Editing a minibinder against a molybdopterin synthase subunit

The target was the molybdopterin synthase sulfur carrier subunit from Gammaproteobacteria.

Target sequence: MKNIKVLFFGKLKEIWENNHLNLKTESSNIEELYSELLKSASSEPFKSSIKVARNDEFCDWSTTIEDGDEVAFLPPASGG

Starting binder sequence: VSVVDRLINSLLEQLDRFLDAGRRMAPFIDEFEQQLERYYREIVRARPDISDADVETLLTIVRILRNEMRKIREEAR

Predicted starting complex, target first:
């Protein structure tokens, strides 16, 4: 069981109605973590357009998460 | 348009530029560090009008950009 801080940016904030949340999870990587988060989401954004960062560093969706990690989900910039 | 929305969009545009350009940003790293410092000051100035969570969110993007610039600087040696 891991305590993960999750950060949502831009339109992702609207889906979970929060800039951040703290989550207790047994997920092993960011992809599993995101799948768990989608269970409480009001809609499902395109995963392929979202970038992820672990502890303020860009990483792959397959990156392993550990207790105390901070995971950010970053949407693309609006085109205007 | 709120200050938070404007700043988030601006910072996401910088992230997109870094991801597209990669190592080609190396000659411009000092200019972008100065630009990030201006973003940082703008976030701090806006604190009375925005939530602590929004501040934390904005500063996270700033830290990500700083980390990417550091990596590029190290690769350029």
């Amino acid at each position: 069981m891991k305590n993960i801080k999750v950060l949502f940016f831009g339109k992702l904030k609207e889906i979970w109605e929060n800039n951040h949340l703290n989550l207790k999870t047994e997920s092993s990587n960011i992809e599993e973590l995101y799948s768990e988060l989608l269970k409480s989401a009001s809609s499902e954004p395109f995963k392929s357009s979202i970038k992820v960062a672990r502890n303020d560093e860009f990483c792959d969706w397959s990156t392993t998460i550990e207790d105390g990690d901070e995971v950010a989900f970053l949407p693309p910039a609006s085109g205007g | 348009v709120s200050v938070v929305d404007r700043l988030i969009n601006s910072l996401l545009e910088q992230l997109d530029r870094f991801l597209d350009a990669g190592r080609r940003m190396a000659p411009f790293i000092d200019e972008f560090e100065q630009q990030l410092e201006r973003y940082y000051r703008e976030i701090v100035r806006a604190r009375p009008d925005i939530s602590d969570a929004d501040v934390e969110t904005l500063l996270t993007i700033v830290r990500i950009l700083r980390n990417e610039m550091r990596k590029i600087r190290e690769e350029a040696r």

All structures and binding outcomes described here were predicted by computation, and none was measured.

The first variant changed the binder from T to V at position 57, R to S at position 63 and I to R at position 64. The predicted effect was strongly negative, and the starting design remained the running best. No reliable complex emerged. Binder R63 had formed a salt bridge with target D56, and binder I64 had rested against target A53, D56 and F58, so the edits probably broke a charge pair while forcing a long, charged side chain into a partly hydrophobic site.

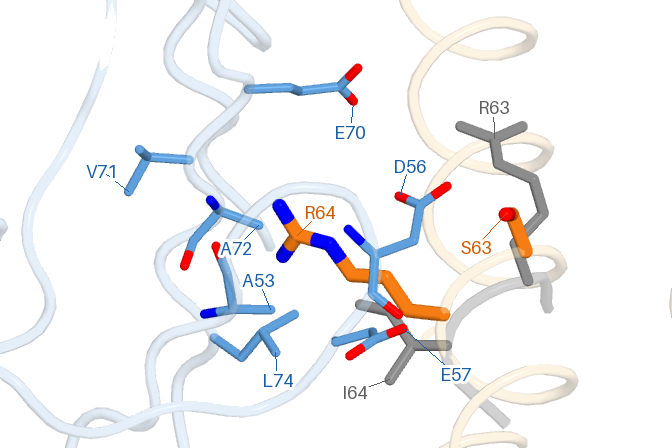
Binder edits I to R at position 64 and R to S at position 63, overlaid on the earlier pose near target A53 and D56, with old side chains gray, new ones orange and target residues blue. These views use one predicted model apiece and draw its polar contacts as dashes; the description keeps to bonds found in a majority of the models.

Next came L to K at position 12 and D to N at position 16. Predicted binding was greatly reduced, and the binder could not be placed with confidence. Its L12 had lain against target P75 and A77, while its D16 had hydrogen-bonded to the target A77 backbone. Lysine seemed a poor match for that nonpolar surface, although either edit could have contributed.

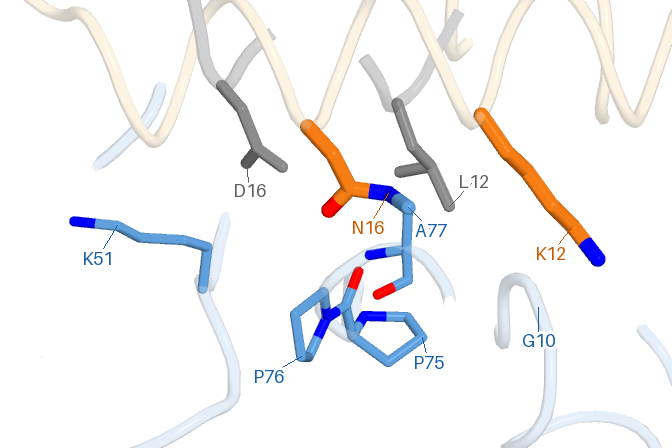
Binder edits L to K at position 12 and D to N at position 16, near target P75, P76 and A77.

With L to I at position 12 and K to Y at position 71, the design was expected to be a weaker binder. Its placement was uncertain. Isoleucine branches closer to the backbone than leucine and may have fitted target P75 and A77 less well, while tyrosine could not reproduce the salt bridge from binder K71 to target E57.

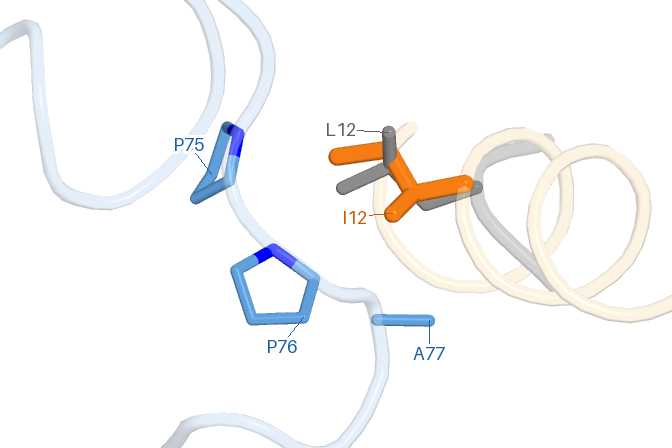
Binder edit L to I at position 12, beside target P75, P76 and A77.

Another variant combined N to E at position 9, E to S at position 13 and T to S at position 57. Predicted binding was improved, and this became the running best. Binder E9 kept the asparagine's hydrogen bonds to target S78 and its backbone, and the longer side chain also packed against that residue. Binder S13 largely withdrew from target A77, while binder S57 still met target F9. The added packing may have helped, but no edit was tested alone.

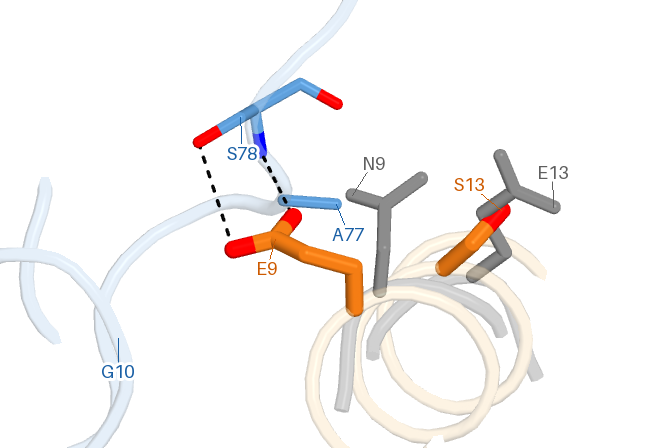
Binder edits N to E at position 9 and E to S at position 13, near target A77 and S78.

Onto that design went D to I at position 16, N to T at position 67 and K to V at position 71. The predicted effect was negative. Binder I16 lay against target K51 and A77, and binder T67 against target E57, but the hydrogen bonds these positions had made to the target backbone at A77 and D56 were gone. Binder V71 made no lasting contact, and binder E9 lost its bond to the target S78 backbone. Packing apparently did not compensate for the lost hydrogen bonds.

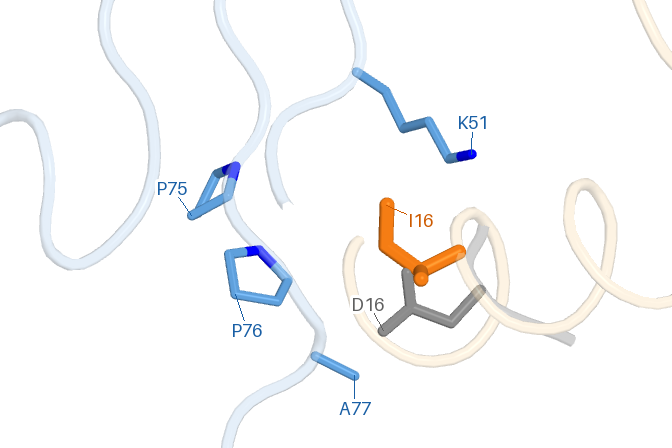
Binder edit D to I at position 16, with target K51 and A77.

Changing L to F at position 12 and K to A at position 71 reduced predicted binding. Binder F12 contacted target F58 and L74 instead of P75 and A77, and binder E9 and D16 lost their hydrogen bonds to the backbone of that target loop. Binder K71 had only grazed the target in the running best, so disruption by the larger ring seemed the likelier cause.

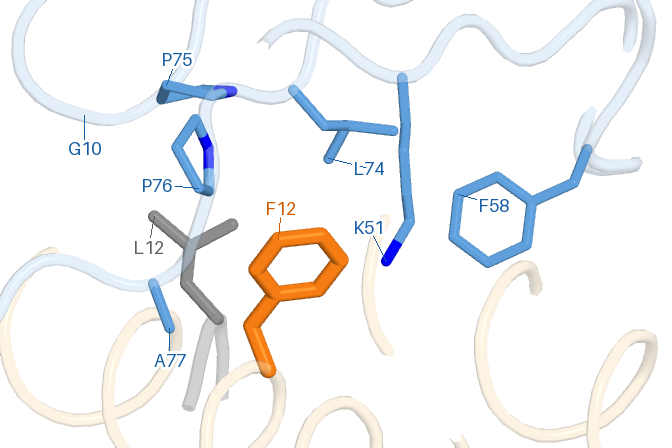
Binder edit L to F at position 12, among target F58, L74, P75 and A77.

A variant with E to D at position 9 and I to T at position 64 was expected to be a much weaker binder. It gave no trustworthy complex. The shorter aspartate may have fallen short of target S78, and the smaller, more polar threonine offered less hydrophobic surface to target A53 and F58.

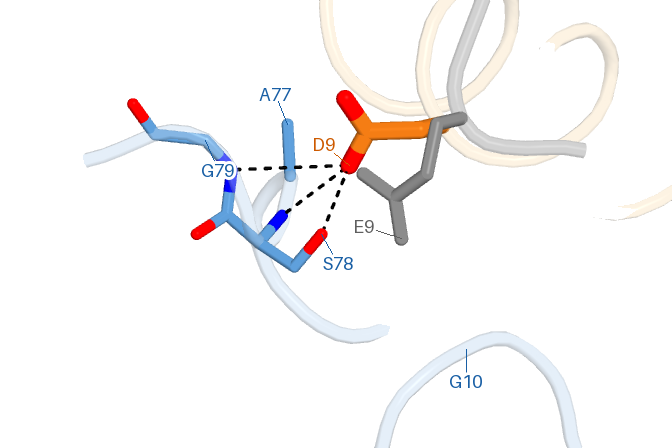
Binder edit E to D at position 9, near target A77, S78 and G79.

The next edits were L to F at position 12, T to F at position 60 and K to R at position 71. Their predicted effect was strongly negative, with no dependable binding arrangement. Binder T60 had fitted against target L7 and F9, and aromatic rings both there and at position 12 plausibly crowded the interface.

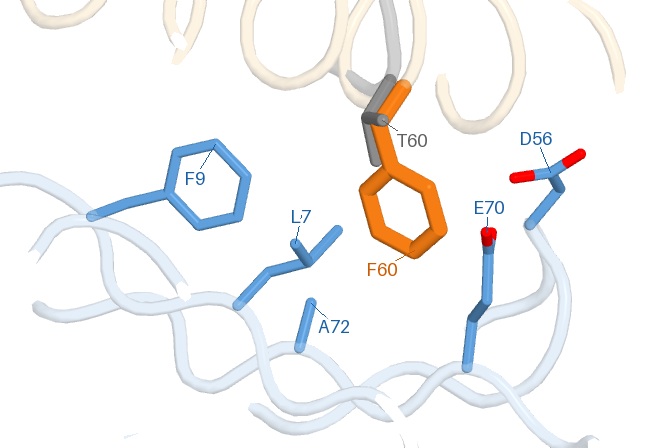
Binder edit T to F at position 60, with target L7, F9 and A72.

Changing I to D at position 8 and I to L at position 61 improved predicted binding, and both edits entered the running best. Binder D8 still lay against target F9, but its carboxylate added a hydrogen bond to the target G10 backbone and a salt bridge with target K13, neither possible for isoleucine. Binder L61 stayed on target F9, which binder L12 now reached too, and binder I64 gained contact with target L74. The benefit could have come from the polar contacts, the closer packing or both.

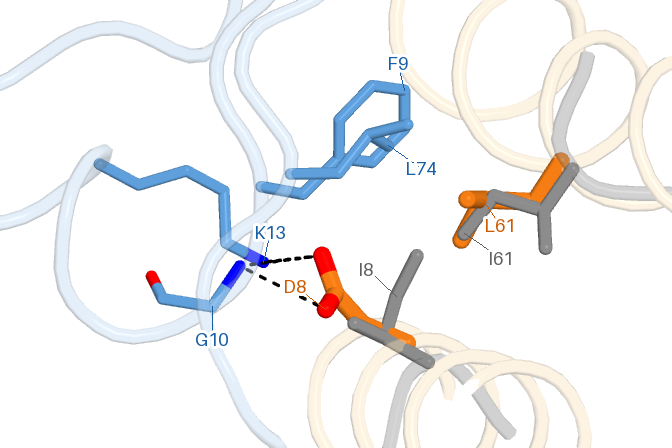
Binder edits I to D at position 8 and I to L at position 61, around target F9, G10 and K13.

For R to N at position 63 with R to F at position 70, the predicted effect was strongly negative. The complex could not be modelled reliably. Binder R70 had made no lasting target contact, whereas binder R63 had paired with target D56. Losing that salt bridge was the simplest explanation, consistent with the earlier variant carrying serine there.

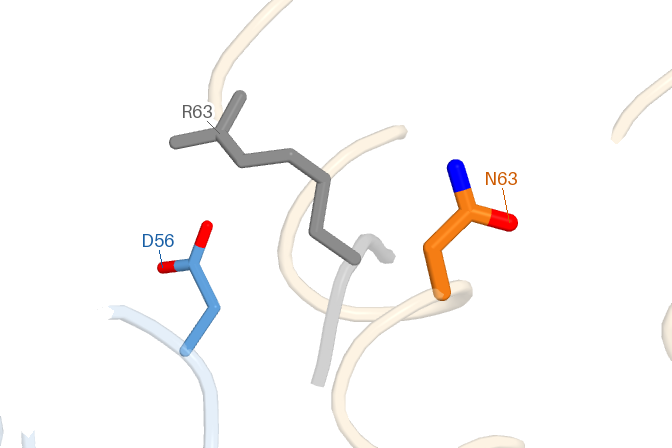
Binder edit R to N at position 63, overlaid on the earlier pose beside target D56.

Then came V to T at position 4 and L to F at position 12. Predicted binding was sharply reduced, and no convincing placement emerged. Binder V4 had only brushed target K13, while binder L12 had nestled among target F9, P75 and A77, suggesting again that phenylalanine fitted that space poorly.

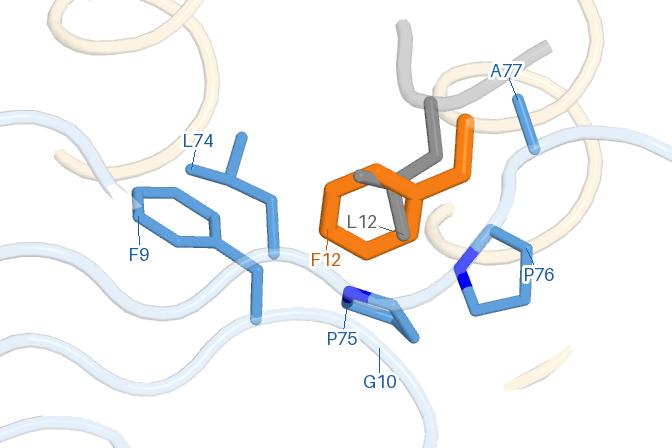
Binder edit L to F at position 12, near target F9, P75 and A77.

With S to P at position 13 and L to F at position 15, the design was expected to be a far weaker binder. Its position on the target was unresolved. Proline lacks the backbone NH needed for helical hydrogen bonding and probably distorted the first helix, while phenylalanine may have been too large where binder L15 had met target F58 and L74.

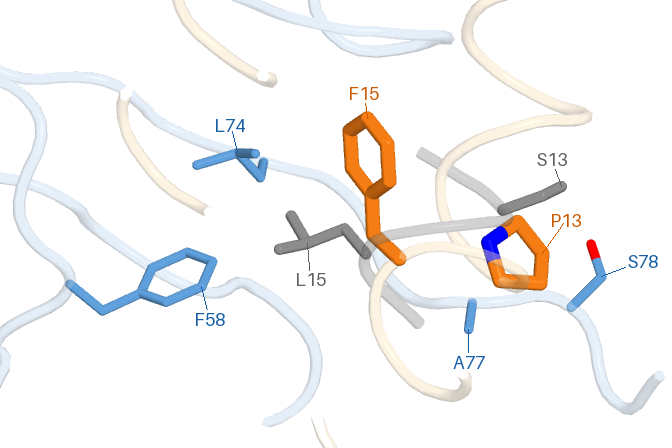
Binder edits L to F at position 15 and S to P at position 13, with target F58, L74 and A77.

The following variant carried D to G at position 5, E to Y at position 9 and L to G at position 19. Predicted binding was greatly reduced. The glycines removed binder D5's salt bridge with target K13 and binder L19's packing against target K51 and F58, and may also have loosened the helix. Binder Y9 left target S78 for target G10 and the K11 backbone, and binder L15 lost contact with target L74.

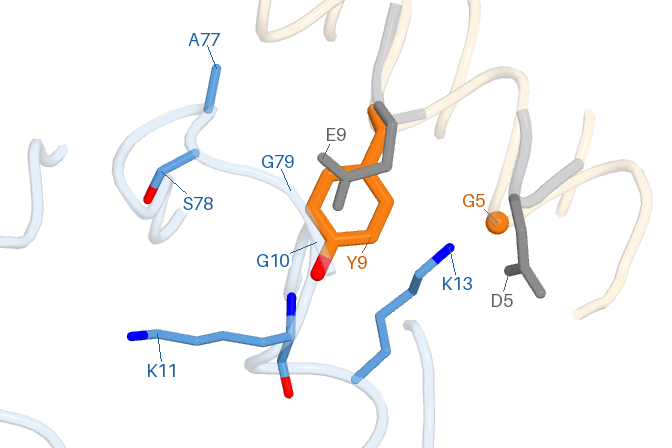
Binder edits E to Y at position 9 and D to G at position 5, near target G10, K11, K13 and S78.

Changing R to A at position 47 and I to T at position 72 had a positive predicted effect, making this variant the running best. These binder positions lay in the second and third helices, respectively, and neither engaged the target consistently before or after. The contacts did not explain the gain.

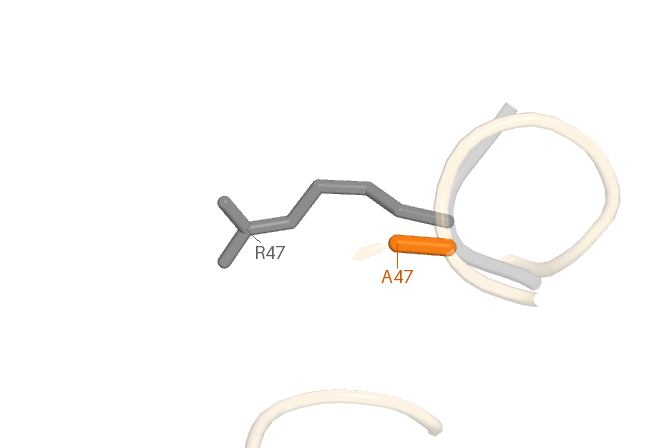
Binder edit R to A at position 47, with no target residue close enough to be drawn.

Next were D to E at position 16, E to S at position 68 and R to F at position 70. The result was expected to be a weaker binder. Binder E16 kept the hydrogen bond to the target A77 backbone and added packing against target P76 and A77, binder S68 still met target F58, and position 70 lost only a glancing contact with target E57. These changes offered no clear reason for the decline.

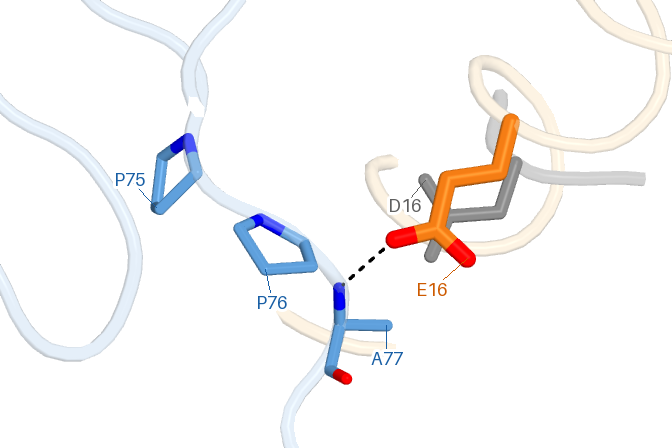
Binder edit D to E at position 16, beside target P75, P76 and A77.

Combining V to A at position 4, D to T at position 8 and L to D at position 19 left predicted binding essentially unchanged, and the running best was kept. Binder positions 5 and 8 lost their salt bridges with target K13, and binder D19 touched target K51 but not F58. Meanwhile, binder D16 gained a salt bridge with target K51. That may have offset the losses, or the contacts around target K13 may have been dispensable.

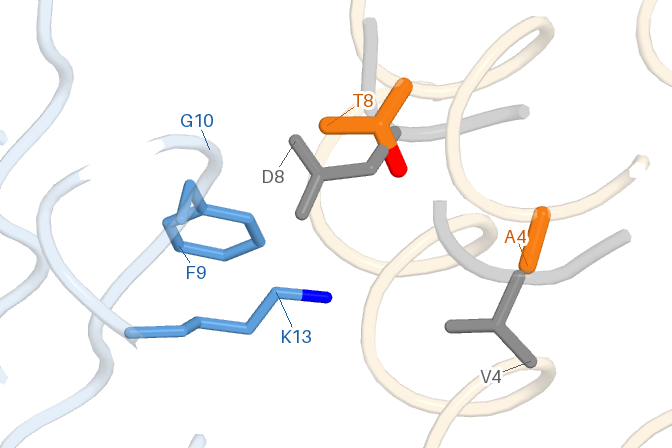
Binder edits D to T at position 8 and V to A at position 4, near target F9, G10 and K13.

When L to D at position 19 was paired with P to G at position 27, the predicted effect was strongly negative. Binder D19 lost contact with target F58 but formed its own salt bridge with target K51. Position 27 sat in a binder loop and did not engage the target. Replacing rigid proline with flexible glycine might have unsettled the helical bundle, although the edit was not isolated.

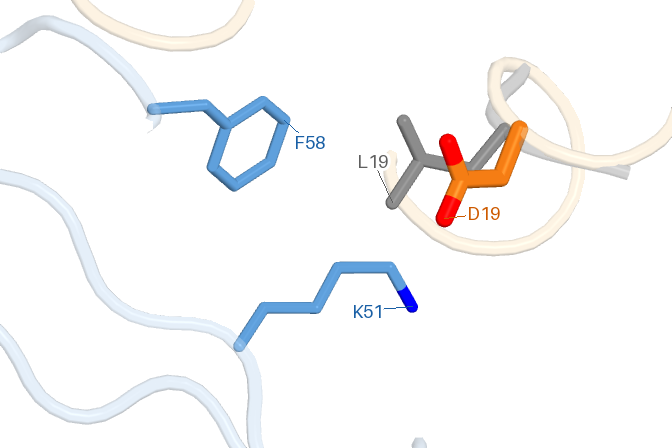
Binder edit L to D at position 19, with target K51 and F58.

Another variant changed D to S at position 8 and L to W at position 12. Predicted binding was much reduced. Binder W12 spread across target F9, L74, P75 and A77, yet binder S8 disengaged, binder D5 lost its salt bridge with target K13, and binder E9 lost its hydrogen bonds to target S78. The bulky indole may have pushed this stretch of helix away from its polar partners.

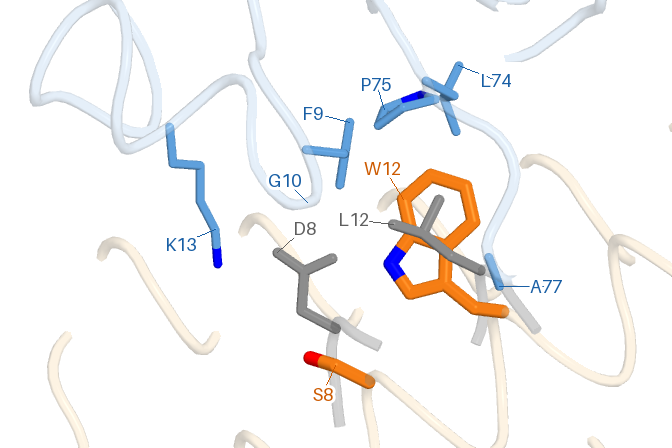
Binder edits L to W at position 12 and D to S at position 8, among target F9, K13, L74 and P75.

With L to D at position 19 and A to E at position 53, predicted binding was about unchanged, and neither edit was carried forward. Binder E53 settled against target H20, which alanine had scarcely reached. Binder D19 again gave up target F58 while binder D16 paired with target K51. That salt bridge appeared in both variants that tolerated aspartate at position 19, so it may have compensated.

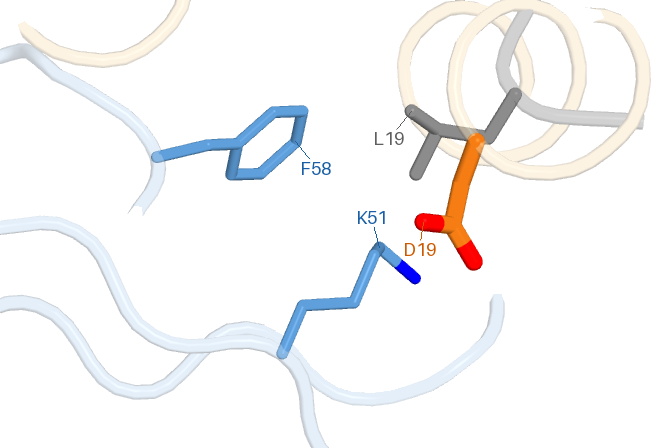
Binder edit L to D at position 19, beside target K51 and F58.

The best design overall carried I to D at position 8, N to E at position 9, E to S at position 13, R to A at position 47, T to S at position 57, I to L at position 61 and I to T at position 72. It was expected to be a much stronger binder than the starting design, and its interface was predicted with confidence.

Final binder sequence: VSVVDRLDESLLSQLDRFLDAGRRMAPFIDEFEQQLERYYREIVRAAPDISDADVESLLTLVRILRNEMRKTREEAR

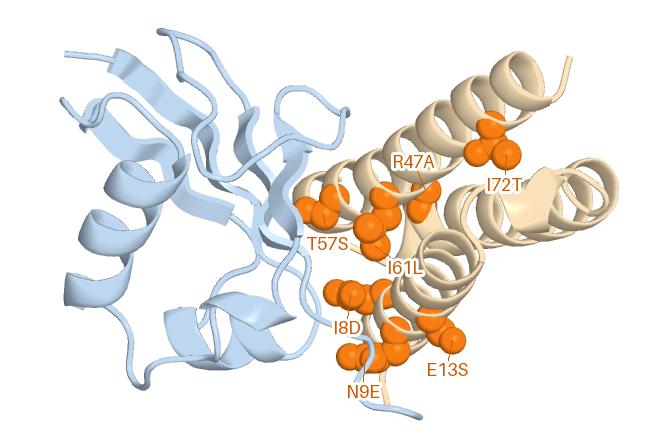
The whole final complex, with the target pale blue, the binder pale orange and side chains that differ from the start shown as orange spheres.

Taken together, the predictions favored a binder whose first and third helices presented medium-sized aliphatic side chains: L12 against target F9, P75 and A77, L15 and I64 against target F58 and L74, and L61 against target F9. The small binder residues S57 and T60 completed the packing around target F9. At the edges, the predictions favored polar side chains with specific partners, notably binder E9 for target S78, binder D16 for the target A77 backbone, and binder R63 and N67 for the charge and backbone of target D56. Acidic binder residues at positions 5 and 8 suited target K13, although those contacts, like binder L19, could be traded away in some combinations.

The predictions disfavored every variant that replaced binder L12, along with those placing aromatic rings at positions 15 or 60, polar or charged residues at position 64, or neutral residues at position 63. They also argued against proline or glycine in the first helix and glycine in place of binder P27. Since the edits always came in groups, these preferences remained inferences about individual positions.